# Reshaping a minibinder for dihydroneopterin aldolase

The target is dihydroneopterin aldolase from Betaproteobacteria.

Target sequence: MSVRMIARGIAVEMYVGIRDFEYQTPQTVIVNVEAEAALAYRPRDIGECLDYTRMCDFVHAWKDRPHTELVETLLFDVVEFCFADARVTRVDVEILKPTVIAQADAVGVGMRVTRADYQQLRVNRSAT

Starting minibinder sequence: MKVESVEEARAIMASLMKQFNRGGDTRAVYDQLVELYAASAELGDEELQRLLKNRVKHVEKALQ

Backbone model:
């Protein structure tokens, strides 16, 4: 049996991107995340494992981050935050910048990460 | 260092963080951020002071 914590549309103003004007002005960043966990059948277990309020607080703290050039850095941070609970088995995360591009309302990147993927990711980042 | 406005301070901060992220001299960036933080205190902008403090701390970690 599994349960998903779902938090969509978590908005934060932060400094992100590689372009010069992005260093001058903060942008709205939108985080959509789902974390899946193997949970016991009881309502209390859901609240104890996956706390979407803690997820929102984590993202909102990004307002204090120094300039982050690559959105991928933020993806990895969300993944790591979710997998800190050993019961989490899968994380789906996307990070969007609402922007004015002729063909799009927003652009961004996302990841789908299982615990096996996460273990390999940690090994790869440690090997440098 | 003399800083006459919040706008000027933000531009200098932006330039320093770009230098840091692009492999610039970390010690030089740190020293200039500290100078900017001190010089900007008299401008009275609490948000600017918060941003500068966070950047000083962040770059300081890269020196260790």
């Amino acid at each position: 049996m599994s349960v998903r914590m779902i938090a969509r549309g978590i908005a934060v103003e932060m400094y992100v991107g590689i372009r010069d004007f992005e260093y001058q002005t903060p942008q709205t960043v939108i985080v959509n995340v789902e974390a899946e966990a193997a949970l016991a059948y009881r309502p209390r277990d859901i609240g104890e494992c996956l706390d979407y309020t803690r997820m929102c607080d984590f993202v909102h703290a990004w307002k204090d981050r120094p300039h982050t050039e690559l959105v991928e850095t933020l993806l990895f941070d969300v993944v790591e935050f979710c997998f800190a609970d050993a019961r989490v088995t899968r994380v789906d995360v996307e990070i969007l910048k609402p922007t004015v591009i002729a063909q799009a309302d927003a652009v961004g990147v996302g990841m789908r990460v299982t615990r096996a993927d996460y273990q390999q990711l940690r090994v790869n980042r440690s090997a440098t | 260092m003399k800083v006459e406005s919040v706008e000027e301070a933000r531009a200098i901060m932006a330039s320093l963080m770009k230098q840091f992220n692009r492999g610039g001299d970390t010690r030089a960036v740190y020293d200039q951020l500290v100078e900017l933080y001190a010089a900007s205190a008299e401008l009275g902008d609490e948000e600017l002071q918060r941003l500068l403090k966070n950047r000083v701390k962040h770059v300081e970690k890269a020196l260790q």

All structures and binding effects described here are predicted by computation, and none has been measured.

## 1. Glu47Asp

How is Glu47Asp, in the binder's third helix, expected to affect complex formation? The complex is predicted to be strongly favoured, and this candidate becomes the incumbent, the best design so far and the basis for further substitutions.

Neither side chain makes steady contact with the target. Elsewhere, binder Arg22 gains a salt bridge to target Asp20 and stops packing against target Glu69, while binder Arg55 gains a hydrogen bond to the target's Asp64 backbone. The shorter acid may act indirectly, but its own contacts do not explain the gain.

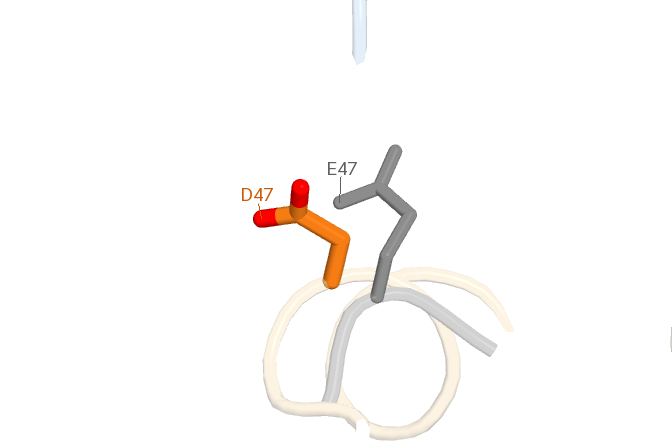
Glu47Asp, with the old side chain gray and the new one orange; target residues, blue in close-ups, are too distant to appear here. Only one of the repeated predictions is pictured each time, with dashes for its possible hydrogen bonds; the text counts only contacts that most of the models share.

## 2. Arg55Ser

True or false: Arg55Ser would cost the binder some predicted binding. False; it gains, and the candidate becomes the incumbent.

Arg55, in the third helix, hydrogen-bonds to the backbone of target Asp64 and Arg65 and rests against Pro66. Serine only grazes that proline, but binder Asn54 now lies against it, and binder Leu51 settles against target Tyr15. Removing the long side chain may let its neighbours sit closer, outweighing the lost hydrogen bonds.

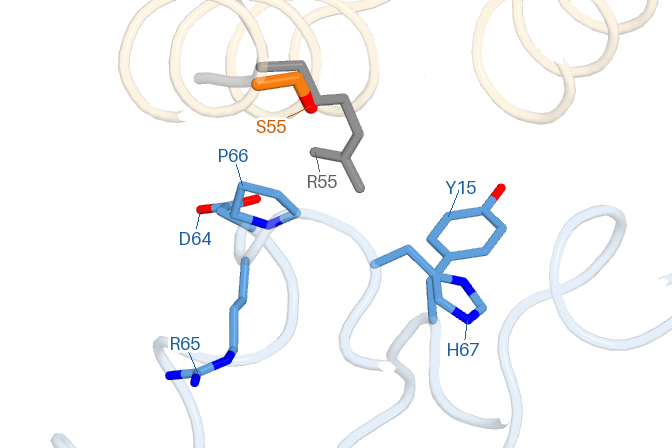
Arg55Ser beside target Tyr15, Asp64, Arg65, Pro66 and His67.

## 3. Ser55Phe

Would the binder be expected to bind better or worse after Ser55Phe? Far worse, by prediction, so serine stays.

Where serine lightly brushes target Pro66, phenylalanine introduces a large, rigid ring, and the candidate can no longer be placed reliably on the target. The ring plausibly crowds a spot that the flexible arginine could bend around.

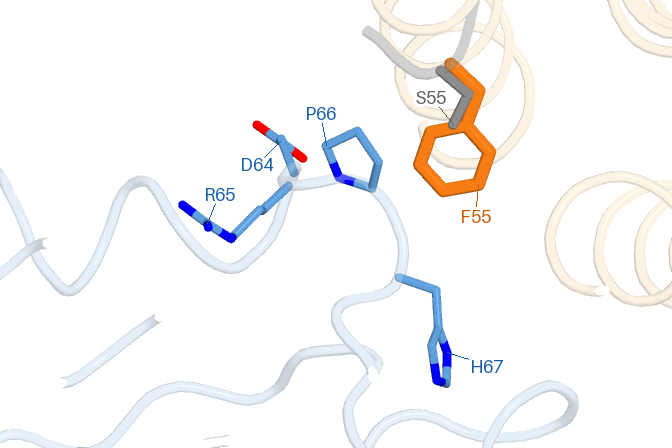
Ser55Phe with target Asp64, Arg65, Pro66 and His67.

## 4. Leu51Tyr

What happens to binding if we go with Leu51Tyr? It is predicted to get much weaker, and the incumbent stands.

Leu51 reaches from the third helix to nestle against target Tyr15 and Asp64. With tyrosine, no dependable bound arrangement emerges, so the new contacts are unknown. One reading is that this space suits a compact hydrocarbon better than a longer ring with a polar tip.

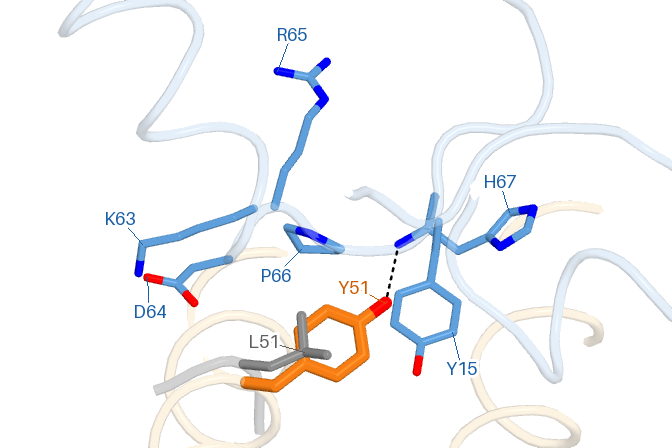
Leu51Tyr with target Tyr15 and the stretch from Lys63 to His67.

## 5. Ala14Leu

What would you predict for complex formation with Ala14Leu? It is computed to be strongly disfavoured, so alanine is kept.

Ala14, in the binder's first helix, sits against target Tyr23 and Gln24. Leucine keeps Tyr23 and trades Gln24 for Tyr15. Further along, binder Met17 loses contact with target Tyr23, and binder Asn21 loses its hydrogen bond to the target's His67 backbone. The added bulk seems to prop the helix away from the surface.

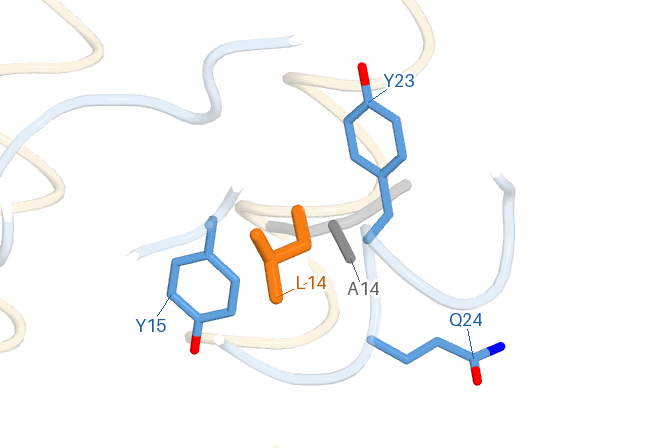
Ala14Leu among target Tyr15, Tyr23 and Gln24.

## 6. Arg50Pro

True or false: Arg50Pro would reduce predicted binding. False; binding is about the same in the prediction, though the incumbent keeps its place.

Arg50, in the third helix, leans on target Asp64 and forms a salt bridge with it, but also lies near the target's positively charged Lys63. Proline retains only the packing against Asp64. Losing an attraction and a repulsion together may roughly cancel out, and proline's usual strain on a helix brings no evident net penalty.

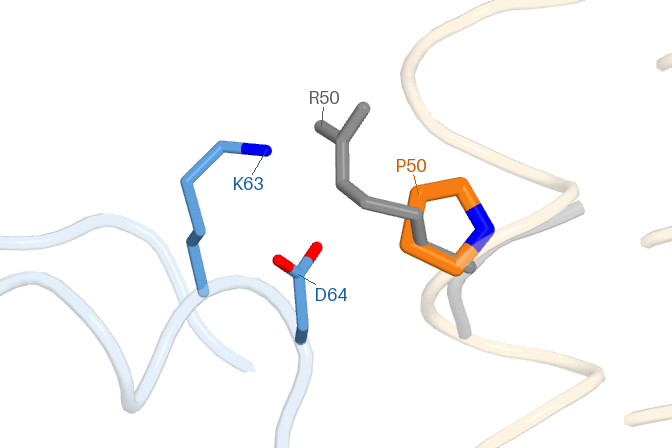
Arg50Pro opposite target Lys63 and Asp64.

## 7. Arg10Thr

Is modelled binding better or worse after Arg10Thr? Neither; it is expected to be similar, and the substitution is not carried forward.

Arg10, in the first helix, hydrogen-bonds to target Tyr15. The shorter threonine only skims target Tyr15 and Gln24. That hydrogen bond therefore appears to add little, perhaps because water can satisfy the same groups.

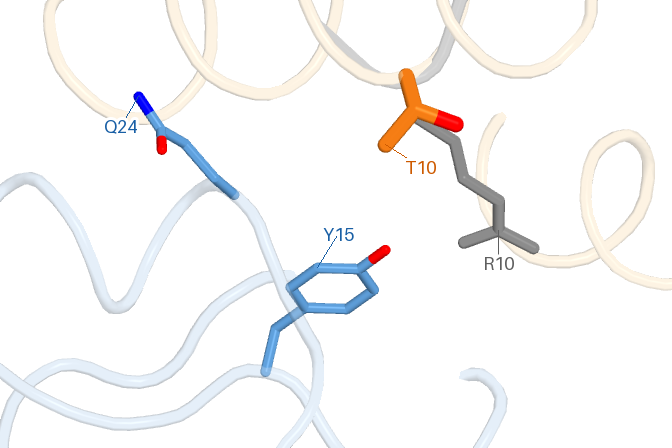
Arg10Thr near target Tyr15 and Gln24.

## 8. Ala11Ser and Met17Trp

What happens to binding if we combine Ala11Ser and Met17Trp in the first helix? It is predicted to improve, and both substitutions enter the incumbent.

Ala11 has only a glancing contact with target Gln24, and serine has no lasting one. Met17 rests on target Tyr23, whereas tryptophan spreads across target Tyr15, Tyr23, Pro66 and His67. Binder Asn54 also shifts its packing from target Pro66 to Asp64. A broad indole suits a patch built from rings, making tryptophan the likelier contributor, although this candidate cannot separate the two substitutions.

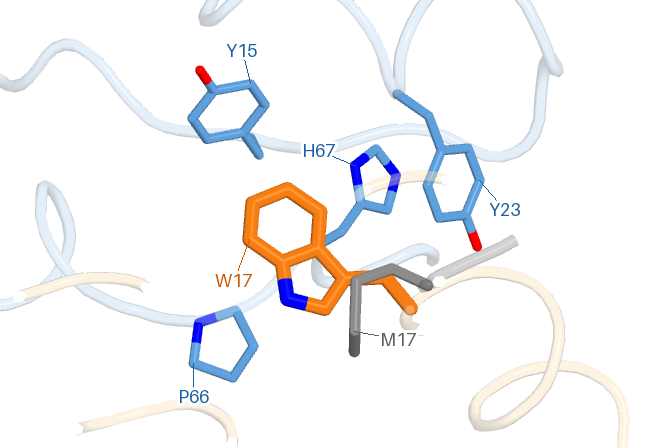
Met17Trp among target Tyr15, Tyr23, Pro66 and His67.

## 9. Trp17Ile

How should complex formation respond to Trp17Ile? It is predicted to be heavily disfavoured, and tryptophan remains.

Isoleucine touches target His67 but gives up Tyr15, Tyr23 and Pro66, and binder Asn54 no longer packs against target Asp64. Since binder Ser11 is still present, this comparison isolates position 17. Hydrophobicity alone seems insufficient, as the short, branched side chain cannot span the patch.

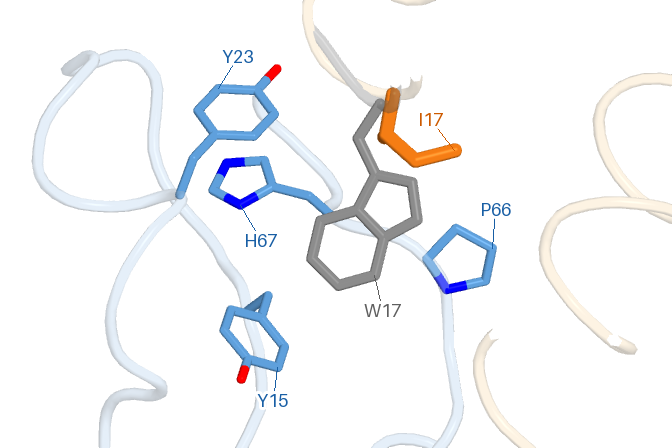
Trp17Ile with target Tyr15, Tyr23, Pro66 and His67.

## 10. Asn54Gly

True or false: Asn54Gly would cost some of the modelled binding. False; predicted binding is roughly retained, and the incumbent is unchanged.

Asn54, in the third helix, lies against target Asp64 and hydrogen-bonds to its backbone. Glycine scarcely reaches Asp64 or Pro66. Binder Ala14 and Leu51 lose their packing with target Tyr23 and Asp64 respectively, while binder Arg50 gains a hydrogen bond to the target's Lys63 backbone. That new bond may offset some of the losses.

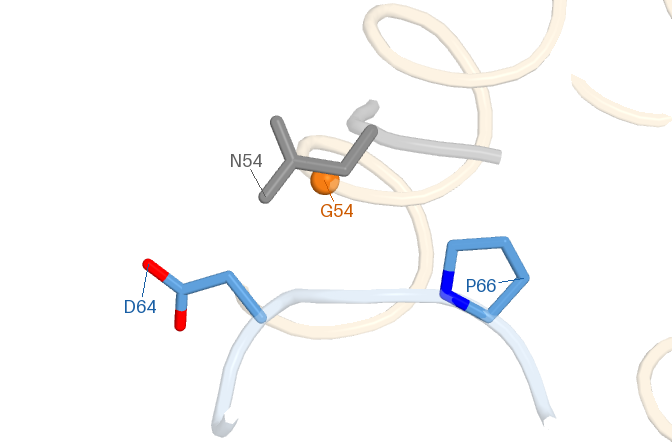
Asn54Gly beside target Asp64 and Pro66.

## 11. Asn21Asp

Would you expect better or worse binding after Asn21Asp? Much worse, according to the prediction, so asparagine stays.

From the first helix, Asn21 hydrogen-bonds to target Tyr23 and the His67 backbone while touching Glu69. The aspartate candidate finds no convincing position on the target. Although nearly the same shape, aspartate lacks the amide's hydrogen-bond donor and would put a negative charge beside Glu69. Either change could account for the result.

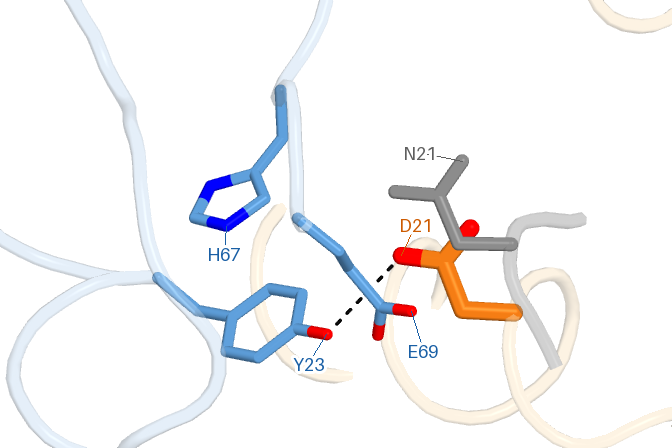
Asn21Asp with target Tyr23, His67 and Glu69.

## 12. Lys18Glu

What becomes of binding with Lys18Glu? It is computed to weaken sharply, and the candidate is set aside.

Lys18, in the first helix, lies along target Asp20 and Tyr23 and forms a salt bridge with Asp20. With glutamate, the modelled complex is too uncertain to assign contacts. Reversing the charge probably turns the attraction to Asp20 into repulsion.

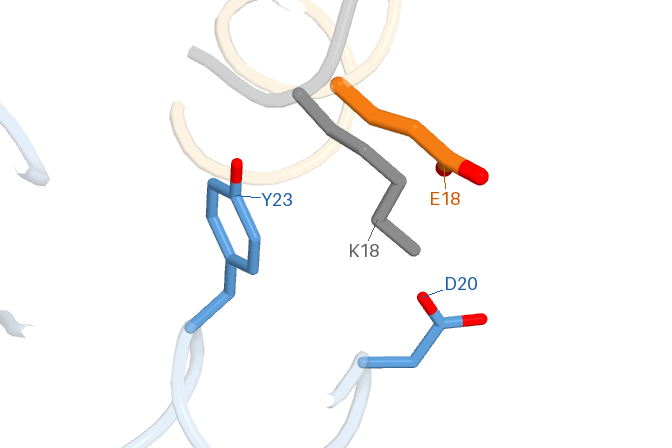
Lys18Glu, laid onto the earlier design's pose, with target Asp20 and Tyr23.

## 13. Trp17Leu and Arg50Ile

What do you predict for complex formation when Trp17Leu and Arg50Ile come together? It is modelled as strongly disfavoured, and neither is kept.

Of tryptophan's partners on the target, leucine retains only Pro66. Ile50 still touches target Asp64 but has neither the salt bridge nor a like charge near Lys63. Binder Asn54 shifts its packing from target Asp64 to Pro66. Trp17Ile and Arg50Pro suggest that losing the indole matters more, but the effects are not separated here.

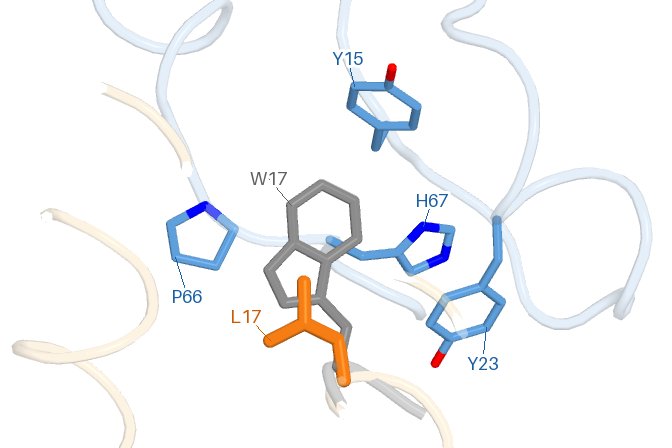
Trp17Leu facing target Tyr15, Tyr23, Pro66 and His67.

## 14. Trp17Tyr

True or false: Trp17Tyr would cost the binder some predicted binding. True; the computed loss is large, and the incumbent holds.

Tyrosine rests on target Pro66 but misses Tyr15, Tyr23 and His67. Binder Asn54 again moves from target Asp64 to Pro66, and binder His58 loses contact with that proline. Being aromatic is apparently not enough, and the breadth of tryptophan's fused rings is probably what lets it cover this patch.

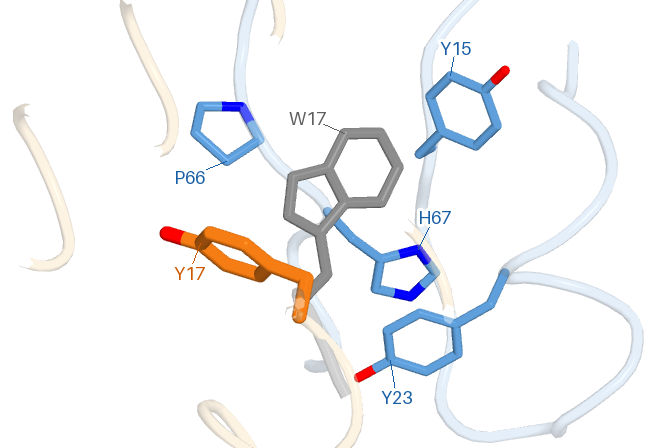
Trp17Tyr alongside target Tyr15, Tyr23, Pro66 and His67.

## 15. Lys18Asn

Should the binder bind better or worse after Lys18Asn? Far worse in the prediction, so lysine is retained.

Asparagine is short and neutral, unable to reproduce lysine's salt bridge to target Asp20 and less able to lie along Tyr23. No trustworthy placement emerges for this candidate. Taken with Lys18Glu, this suggests that avoiding repulsion is insufficient and that the position needs positive charge, reach or both.

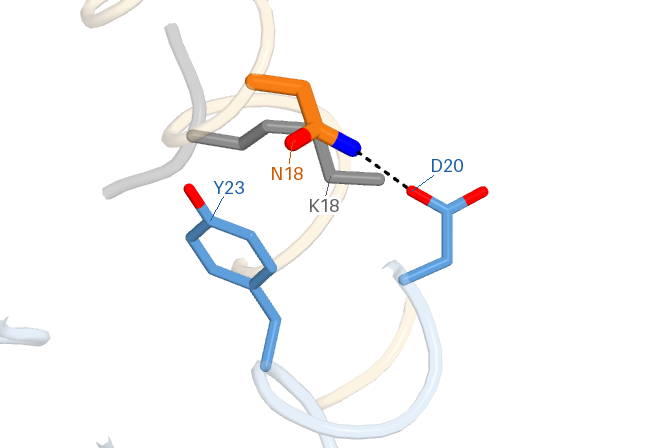
Lys18Asn near target Asp20 and Tyr23.

## 16. Ser55Thr

What happens to binding if we choose Ser55Thr? It is predicted to become much weaker, and serine stays.

Both side chains merely brush target Pro66, so the differences lie elsewhere. Binder Trp17 loses target Tyr15, Tyr23 and His67. Meanwhile, binder Glu7 gains a backbone hydrogen bond to target Gln24, and binder Arg10 gains packing against target Tyr15 and Gln24. Threonine's extra methyl, branching close to the backbone, may tilt the binder enough to unseat the tryptophan.

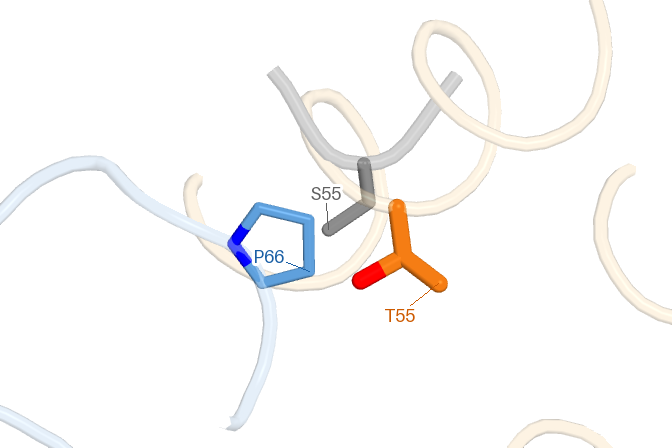
Ser55Thr beside target Pro66.

## 17. Arg50His

How is Arg50His expected to affect complex formation? The complex is predicted to be disfavoured, and arginine remains.

Histidine still leans on target Asp64, but both the salt bridge and the like charge near target Lys63 are gone. Proline makes the same trade without an evident cost, so the missing salt bridge alone cannot be the reason. The contacts leave this difference unexplained.

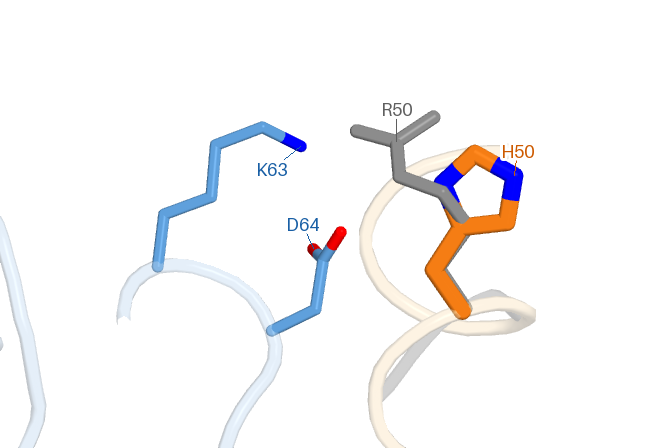
Arg50His opposite target Lys63 and Asp64.

## The resulting design

The best design overall is candidate 8, which carries Ala11Ser, Met17Trp, Glu47Asp and Arg55Ser. It is predicted to bind far better than the starting design, and its interface is modelled with confidence.

Final sequence: MKVESVEEARSIMASLWKQFNRGGDTRAVYDQLVELYAASAELGDEDLQRLLKNSVKHVEKALQ

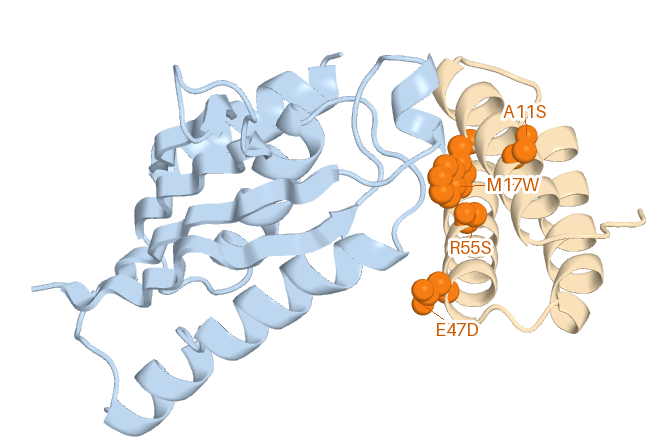
The whole final complex, with the target pale blue, the binder pale orange and the side chains that differ from the start as orange spheres.

## What this target wants from a binder

The predictions favour a first helix that lays tryptophan at position 17 across target Tyr15, Tyr23, Pro66 and His67. Methionine is workable there, whereas isoleucine and tyrosine fare far worse than tryptophan, as does the double substitution containing leucine. Around it, they favour a small alanine at 14, a long, positive lysine at 18 for target Asp20, and a neutral asparagine at 21 to hydrogen-bond with target Tyr23 and the His67 backbone. Binder Arg22 adds salt bridges to target Asp20 and Glu69, although no candidate tests it.

On the binder's third helix, the predictions favour leucine at 51 against target Tyr15 and Asp64, serine at 55 beside target Pro66, and aspartate at 47, despite its lack of steady contact. Positions 10, 50 and 54 are more forgiving, accepting threonine, proline and glycine respectively, though histidine at 50 is a setback.

The predicted hazards are extra bulk at binder positions 14 and 51, a ring or a branch near the backbone at 55, loss of the lysine at 18, and negative charge at 18 or 21, where the binder faces the target's own acidic residues.